# Nanobody variants against a TF-B3 domain-containing protein from Phaseolus vulgaris

Target, the TF-B3 domain-containing protein: MAVIPEEIVKLSAKGLFTTVNIRGENGHVDRAFAIEFENELEEEWTLSDSQGNIHIVYYNKDILCPQIVYRWSRLSDFYGFKGDHSILFRYVGNNSFNIIKISEGS

Starting nanobody (both chains numbered sequentially): QVQLVESGGGLVQPGGSLRLSCVDSRSISGNVSRNWYRQAPGKERELVAALLSSGNLVYADSVKGRFTISRDNAKNTVYLQMRDLKPEDTAVYYCNLIEISDLPNEPWGQGTQVTVSS

In silico complex, binder last:
Amino acid sequence: MAVIPEEIVKLSAKGLFTTVNIRGENGHVDRAFAIEFENELEEEWTLSDSQGNIHIVYYNKDILCPQIVYRWSRLSDFYGFKGDHSILFRYVGNNSFNIIKISEGS
Amino acid sequence: QVQLVESGGGLVQPGGSLRLSCVDSRSISGNVSRNWYRQAPGKERELVAALLSSGNLVYADSVKGRFTISRDNAKNTVYLQMRDLKPEDTAVYYCNLIEISDLPNEPWGQGTQVTVSS
Repeated sequence: MAVIPEEIVKLSAKGLFTTVNIRGENGHVDRAFAIEFENELEEEWTLSDSQGNIHIVYYNKDILCPQIVYRWSRLSDFYGFKGDHSILFRYVGNNSFNIIKISEGS
Repeated sequence: QVQLVESGGGLVQPGGSLRLSCVDSRSISGNVSRNWYRQAPGKERELVAALLSSGNLVYADSVKGRFTISRDNAKNTVYLQMRDLKPEDTAVYYCNLIEISDLPNEPWGQGTQVTVSS
């Protein structure tokens, strides 16, 4: 089992925040978050922004290499950013997330 | 062999109504999510409504209270009932069906044009 920093475990256990790092076609999900919520996370995630836009993305349920493996690139197209990005999400339960911040770079 | 056919688009005056249909010829026993997207000229395709594989309904804020997604299992058809249409709703509307166990082989339909104009 991989070592996961305690601070990230605490944030994930609060059900509040996780970061997805977008490189190429896939989004890399914080492993601590994926492990903490393994029992409730499913493949289909809904993402909401402050403007009321909704996105549906698909999670691979692989705690060894947790990723969004389908439809994340539509977020890049929708918001018009290029290259590697990080997206901070607030998890609000039931496989639903609020987009809090988009940062350029990883 | 997956085939999605959207229909029901057309020209309508502001305040009018249309019902879009999307027929899927597949017999699907797994988890399936049914989505409607739209794309206006010069814009990216955006989610309008979804009937998620969980059974939950999701709507973009811009259409809440005006659009209703529904399904007729006997006809393998998903509908988008659009009421109180506005010029901003002008777009090509696409049906998209996602079988969760069969990612990434989700097809798009061809789209149906909706034009709201006086």

Every structure and every gain, loss or tie described here was computed, not measured.

## Ser33→Asp

As a variant of the starting design, which served as the first reference, Ser33→Asp was predicted to be a far weaker binder. Ser33 in CDR1 had hydrogen-bonded to target Glu44, whereas the variant could not be placed reliably on the target. Aspartate probably replaced a useful hydroxyl donor with a negative charge facing another negative charge.

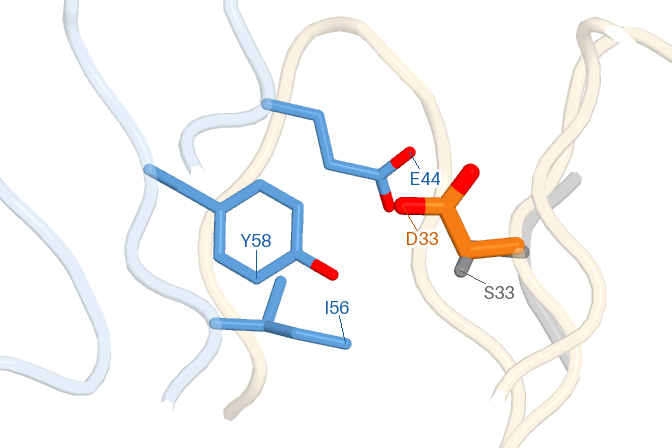
Ser33→Asp overlaid on the reference pose near target Glu44, Ile56 and Tyr58, with the old side chain gray, the new one orange and target residues blue. The close-ups each come from a single predicted structure, whose polar contacts are dashed; only those that persist from model to model count as bonds in the text.

## Ser33→Asn + Tyr59→Arg

With Ser33→Asn + Tyr59→Arg, the binder was modelled as holding the target much less firmly. No dependable complex emerged. Asparagine can donate a hydrogen bond, but may have been too bulky for serine's place beside target Glu44. Tyr59 in CDR2 had only grazed target Ile54, though its swap could also have contributed.

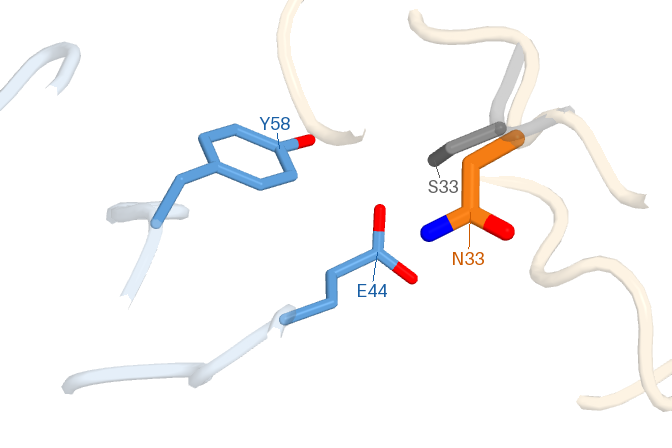
Ser33→Asn superimposed on the reference pose, with target Glu44 and Tyr58.

## Ser33→Glu + Ser53→Asn + Ile100→Leu

The Ser33→Glu + Ser53→Asn + Ile100→Leu variant was expected to lose much of its affinity. Its binding mode was uncertain. Both serines had hydrogen-bonded to target Glu44, with Ser53 in CDR2 also using its backbone, while Ile100 in CDR3 had rested against target Glu43 and Tyr58. Disturbing both serines and adding an acid was a plausible cause, but the leucine's effect could not be separated out.

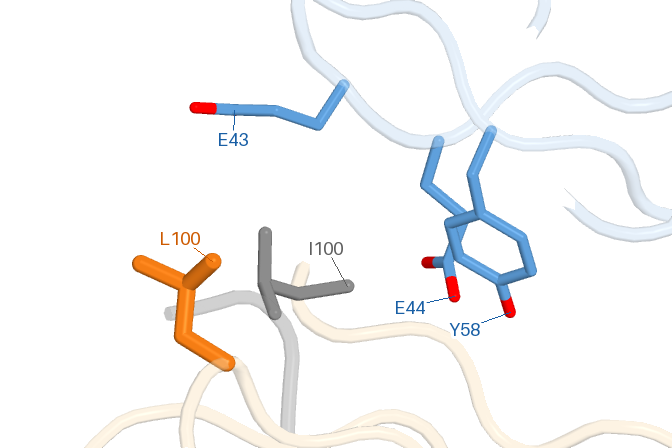
Ile100→Leu overlaid on the reference pose beside target Glu43, Glu44 and Tyr58.

## Ser54→Gln + Ile98→Tyr + Glu106→Trp

Together, Ser54→Gln + Ile98→Tyr + Glu106→Trp severely compromised predicted affinity. Ser54 in CDR2 had made no lasting contact. In CDR3, Ile98 had packed against target Tyr58, and Glu106 had both touched and hydrogen-bonded to target Tyr70. The new complex was unreliable, perhaps because large rings crowded a surface already occupied by the target's own tyrosines.

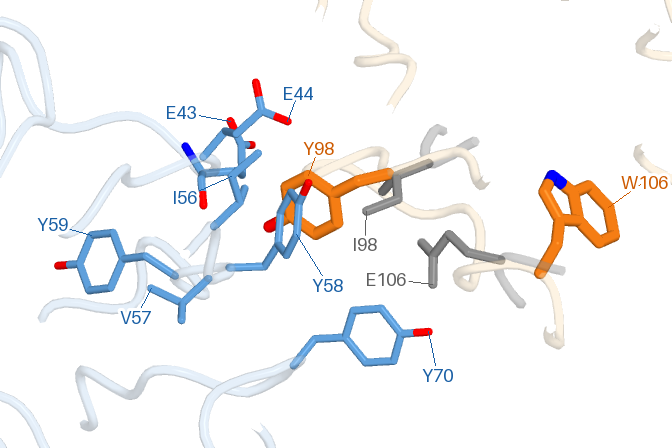
Ile98→Tyr and Glu106→Trp on the reference pose, with target residues including Ile56, Tyr58 and Tyr70.

## Leu52→Asn + Ile98→Trp + Pro104→Ile

Leu52→Asn + Ile98→Trp + Pro104→Ile gave a far weaker predicted binder than the reference. Leu52 in CDR2 had lain against target Glu44, and Pro104 in CDR3 had just brushed target Tyr70. With no trustworthy pose to inspect, the suspects included lost nonpolar packing at 52 and an oversized indole against target Tyr58.

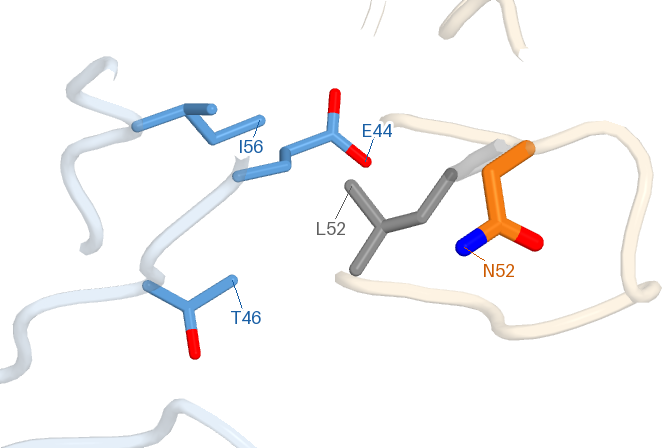
Leu52→Asn overlaid on the reference pose near target Glu44, Thr46 and Ile56.

## Leu52→Phe + Tyr59→Val

With Leu52→Phe + Tyr59→Val, the modelled hold on the target was much looser. The pose became uncertain. Phenylalanine kept position 52 hydrophobic, but its rigid ring may not have fitted against target Glu44 as leucine had. Removing the ring at 59, which had scarcely reached target Ile54, confounded the comparison.

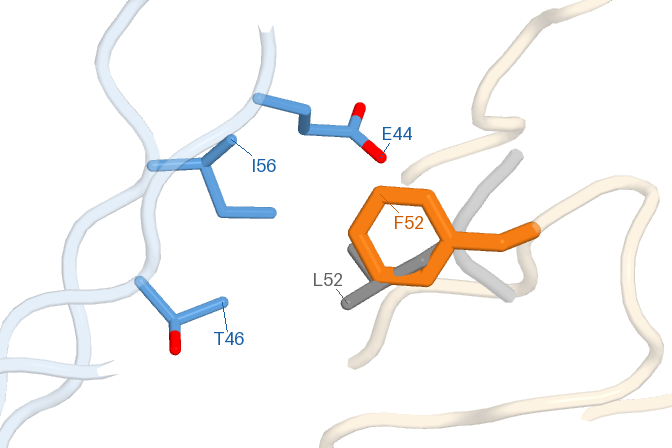
Leu52→Phe placed on the reference pose among target Glu44, Thr46 and Ile56.

## Val58→Ile + Tyr59→Trp + Ile98→Trp

The Val58→Ile + Tyr59→Trp + Ile98→Trp variant was predicted to lose affinity sharply. It found no convincing position on the target. All three swaps added bulk: binder Val58 in CDR2 and Tyr59 had faced target Ile54, and Ile98 had met target Tyr58. An aromatic at 98 was a recurring feature of poor variants, suggesting limited room, although it was never tested alone.

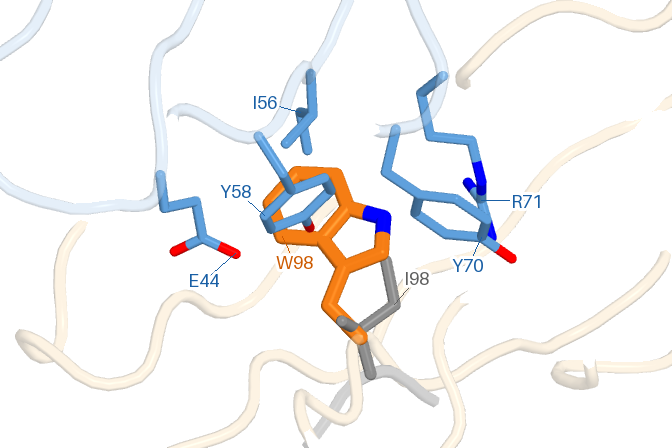
Ile98→Trp overlaid on the reference pose, with target Glu44, Ile56, Tyr58, Tyr70 and Arg71.

## Ile98→Val + Pro104→Tyr

The Ile98→Val + Pro104→Tyr pair boosted predicted affinity and became the new reference. Valine preserved the packing on target Tyr58 with one less carbon. Where proline had made only glancing contact, Tyr104 lay against target Tyr70 and hydrogen-bonded to the backbone of target Val69. Either those added contacts or an easier fit at 98 could have accounted for the gain.

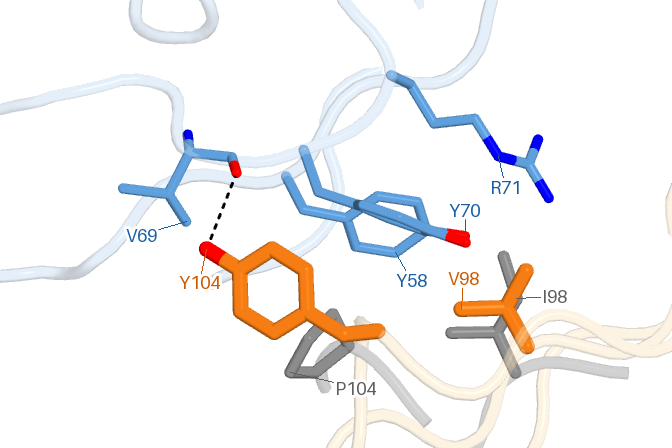
Ile98→Val and Pro104→Tyr with target Tyr58, Val69, Tyr70 and Arg71.

## Asn96→Lys + Glu106→Tyr

Against the updated reference, Asn96→Lys + Glu106→Tyr was computed to be a much weaker binder. No reliable pose remained. Asn96 in CDR3 had hydrogen-bonded to target Arg71, and Glu106 had formed a salt bridge to that arginine alongside its contacts with target Tyr70. Adding a positive charge while removing a negative one likely made this basic patch unwelcoming.

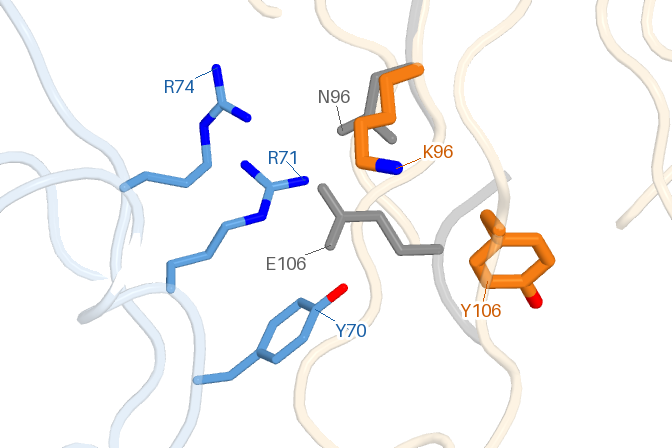
Asn96→Lys and Glu106→Tyr superimposed on the reference pose near target Tyr70, Arg71 and Arg74.

## Ile100→Glu

With Ile100→Glu, the binder was predicted to grip the target far less firmly. Isoleucine had packed against target Glu43 and Tyr58, and this swap alone left the binding mode in doubt. A carboxylate would have covered the tyrosine ring poorly and probably repelled the target's Glu43 and Glu44.

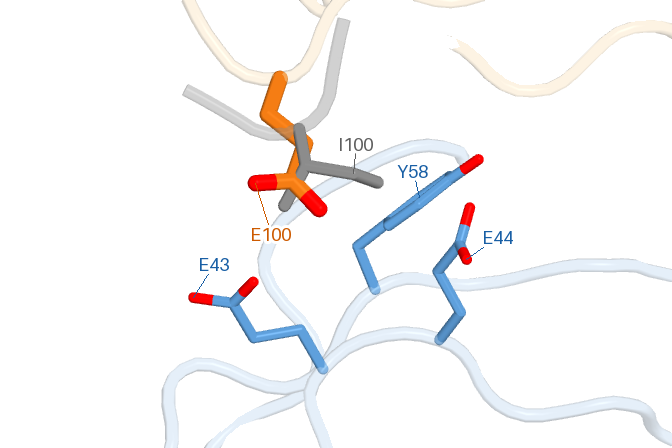
Ile100→Glu beside target Glu43, Glu44 and Tyr58.

## Leu52→Phe

The Leu52→Phe variant was expected to suffer a large loss of affinity. In this reference, leucine had touched both Glu44 and Ile56 of the target, and phenylalanine yielded no credible complex. With no accompanying swap, the loss belonged to position 52, where shape apparently mattered as well as hydrophobicity.

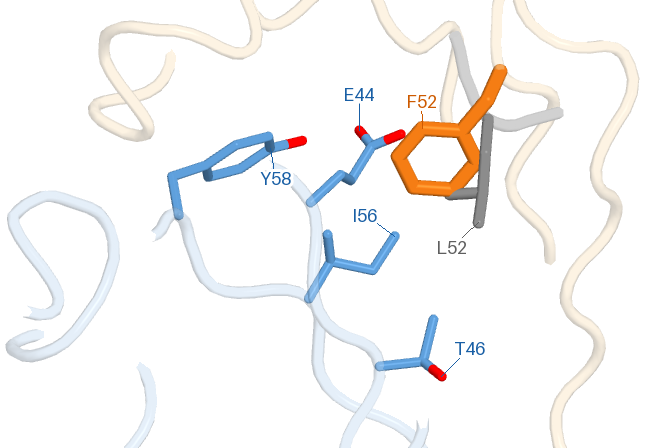
Leu52→Phe overlaid on the reference pose, with target Glu44, Thr46, Ile56 and Tyr58.

## Leu52→Glu + Ile100→Pro

Leu52→Glu + Ile100→Pro badly compromised modelled affinity. The resulting pose could not be trusted. Glutamate put an acid where leucine had packed on target Glu44 and Ile56. Proline may also have bent CDR3 and given up isoleucine's reach toward target Glu43 and Tyr58, so either swap might have sufficed.

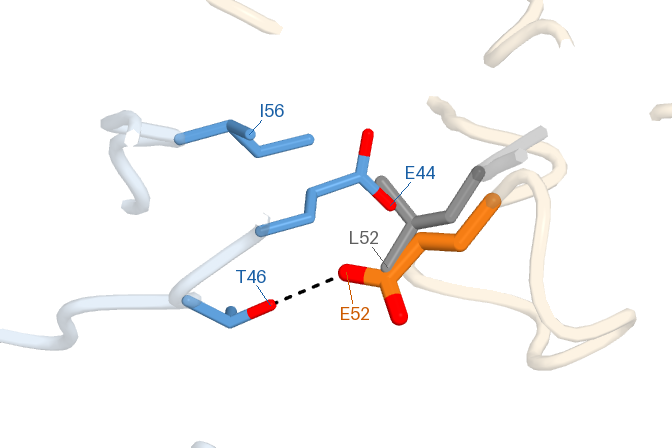
Leu52→Glu near target Glu44, Thr46 and Ile56.

## Val58→Lys + Leu103→Met + Tyr104→Asn

As a variant of the reference, Val58→Lys + Leu103→Met + Tyr104→Asn was a stronger predicted binder, and all three swaps were carried forward. Binder Lys58 traded valine's contact with target Ile54 for packing on Thr46 and a hydrogen bond to Ser96, a reach that suited its long chain and terminal amine. In CDR3, flexible Met103 kept leucine's contacts with target Tyr58 and Tyr70 and extended to Glu43.

Asn104 gave up the tyrosine's ring packing and its bond to target Val69, but took over from residue 103 a backbone hydrogen bond to target Tyr70. Framework Leu47 also picked up target His55. No single swap could be credited, but a ring at 104 was evidently dispensable in this combination.

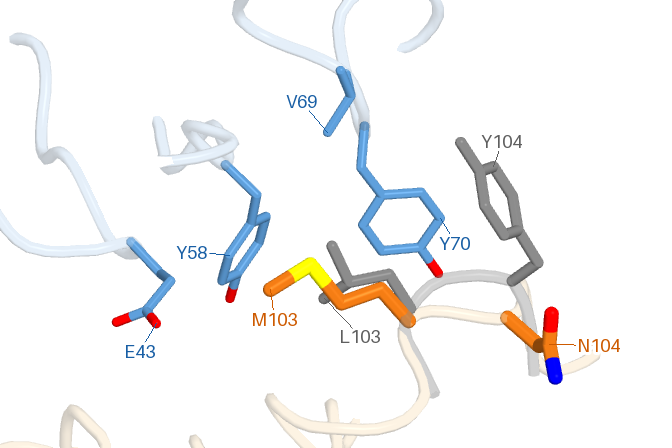
Leu103→Met and Tyr104→Asn with target Glu43, Tyr58, Val69 and Tyr70.

## Asn35→Ser + Leu52→Phe + Leu97→Met

With Asn35→Ser + Leu52→Phe + Leu97→Met, the computed hold on the target was far weaker. No well-defined complex formed. Asn35 in CDR1 had hardly reached target Ile56, and Leu97 in CDR3 had no persistent contact. Leu52, however, had been nestled among target Glu44, Thr46 and Ile56, and phenylalanine's earlier effect on its own made it the likeliest cause.

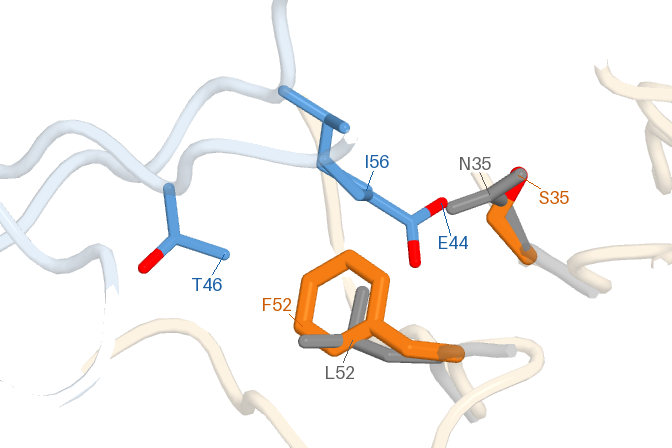
Leu52→Phe and Asn35→Ser overlaid on the reference pose by target Glu44, Thr46 and Ile56.

## Asn56→Arg

The Asn56→Arg variant was predicted to keep roughly the affinity of the reference. The longer CDR2 side chain turned a faint contact with target Asn94 into packing, and binder Glu106 gained packing against target Arg71. These additions brought no clear benefit, perhaps because a flexible arginine at the rim buried little surface. The swap was not kept.

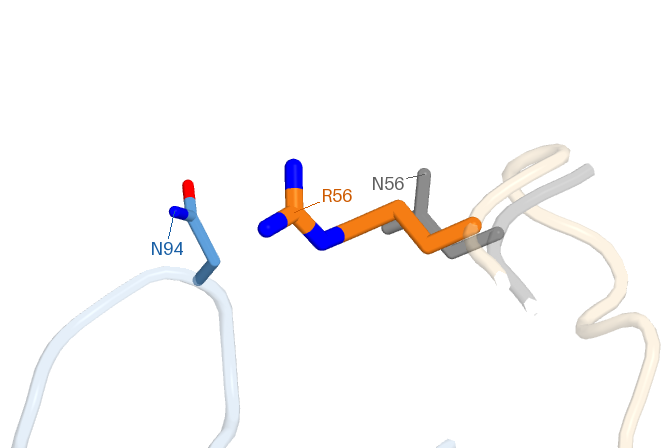
Asn56→Arg next to target Asn94.

## Asn35→Gln

The Asn35→Gln swap raised predicted affinity and became part of the reference. Asparagine had fallen almost short of target Ile56, whereas glutamine packed against it and hydrogen-bonded to target Tyr58 and Arg71. One extra methylene apparently brought the amide, which can both donate and accept, within reach of those partners. Binder Ile100 also gained contact with target Glu44, while Leu47 lost target His55.

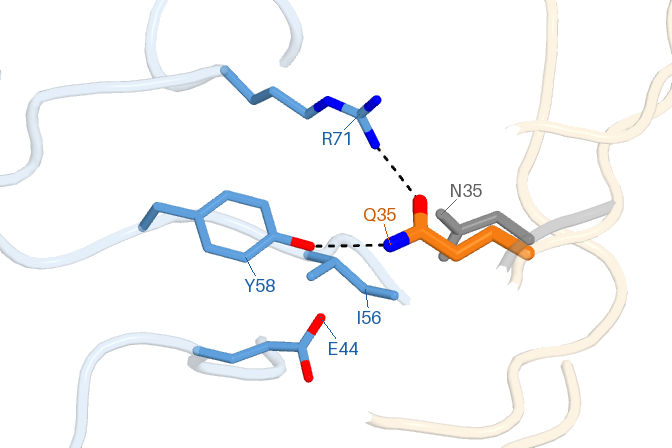
Asn35→Gln among target Glu44, Ile56, Tyr58 and Arg71.

## Gln35→Glu + Ser53→Asn

Gln35→Glu + Ser53→Asn made for a far weaker predicted binder. Its placement on the target was unreliable. Glutamate matched glutamine's length and might have suited target Arg71, but it lacked the amide donor and brought charge near target Glu44. Asn53 could equally have upset the serine's hydrogen bonding to that same glutamate.

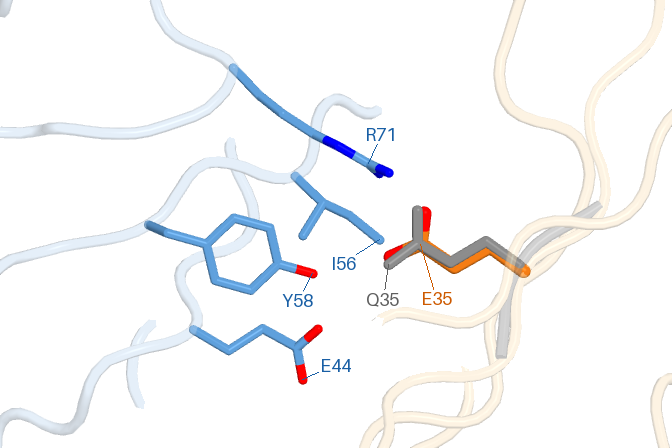
Gln35→Glu superimposed on the reference pose, with target Glu44, Ile56, Tyr58 and Arg71.

## Val98→Gly

With Val98→Gly, the binder was modelled as holding the target less firmly. Valine's packing on target Tyr58 gave way to marginal contacts with Glu44, Tyr58 and Arg71. Binder Ile100 lost target Glu44, and Met103 lost target Glu43 and Tyr58, suggesting that valine had helped brace CDR3. Gains elsewhere, including a hydrogen bond from binder Asn96 to target Arg74, did not compensate.

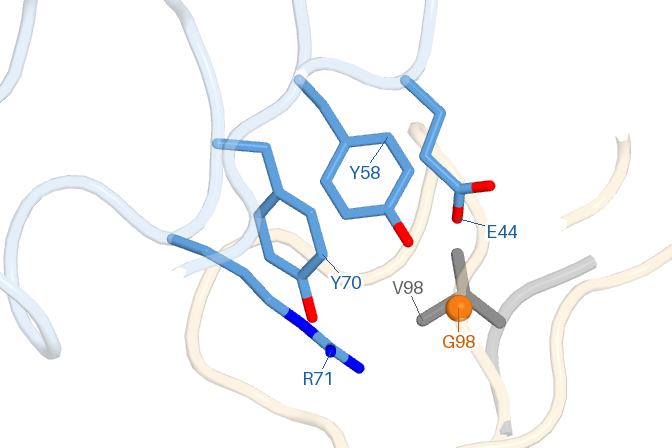
Val98→Gly with target Glu44, Tyr58, Tyr70 and Arg71.

## Gln35→Asn + Val98→Ile

The Gln35→Asn + Val98→Ile variant, which restored two starting residues, was expected to lose a great deal of affinity. Asn35 only skimmed target Ile56 and lacked glutamine's hydrogen bonds to Tyr58 and Arg71. Ile98 touched target Arg71 as well as Tyr58, but Ile100 lost target Glu44, and the backbone bond to target Tyr70 shifted from residue 104 back to 103. Losing glutamine probably explained part of the drop, and the larger isoleucine may have added to it by nudging the loop.

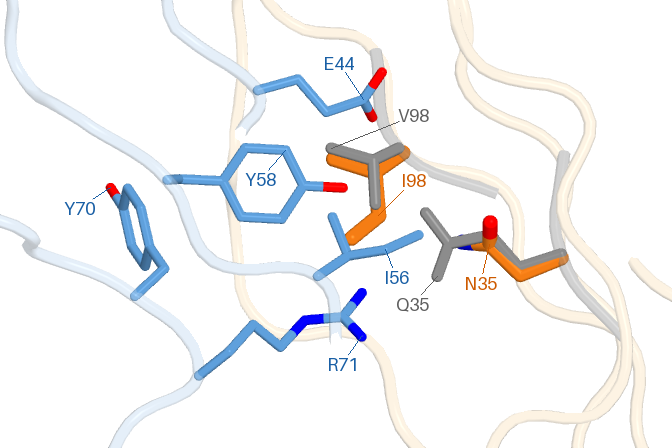
Val98→Ile and Gln35→Asn near target Glu44, Ile56, Tyr58, Tyr70 and Arg71.

## The final design and what the predictions favor

The best design carried Asn35→Gln + Val58→Lys + Ile98→Val + Leu103→Met + Pro104→Asn. It was predicted to bind far better than the starting nanobody, with a confidently modelled interface.

Final sequence: QVQLVESGGGLVQPGGSLRLSCVDSRSISGNVSRQWYRQAPGKERELVAALLSSGNLKYADSVKGRFTISRDNAKNTVYLQMRDLKPEDTAVYYCNLVEISDMNNEPWGQGTQVTVSS

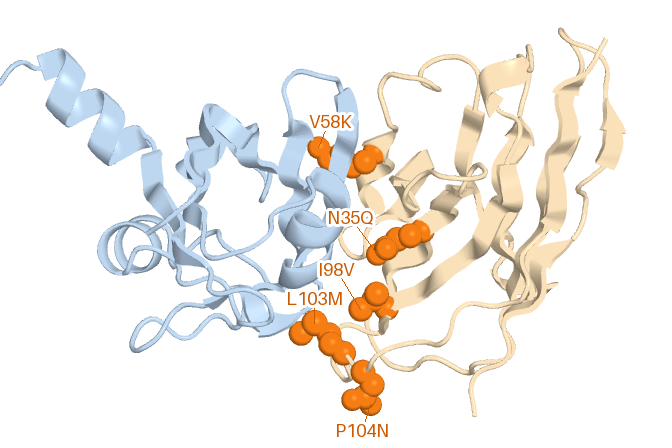
The whole final complex, with the target pale blue, the binder pale orange and side chains that differ from the start as orange spheres.

Around the target's strand residue Glu44, the predictions favored small hydroxyl donors at binder positions 33 and 53, with leucine at 52 packing on Glu44 and Thr46. Target Tyr58 was best covered by aliphatic side chains: a compact valine at 98, isoleucine at 100 and methionine at 103, which also reached target Tyr70 alongside Asn104 and Asn105.

Target Arg71 was served by neutral polar partners, namely Gln35, framework Tyr37 and Asn96. Glutamine's reach at 35 was the one gain traced to a single swap. Lys58 met target Thr46 and Ser96, though it was only tested in combination. The remaining framework contacts were never varied: Leu47 on target Ile54 and Ile56, Asp61 on Gly52, and Trp108 and binder Glu44 on the helical Arg74 and Phe78, respectively.

The clearest things to avoid were acids at 33 or 100, phenylalanine at 52 and glycine at 98. Combined swaps also argued, less directly, against aromatics at 98 or 106, lysine at 96 and asparagine at 53. Overall, the predictions favored closely sized, mostly uncharged side chains at the center of this interface over added bulk.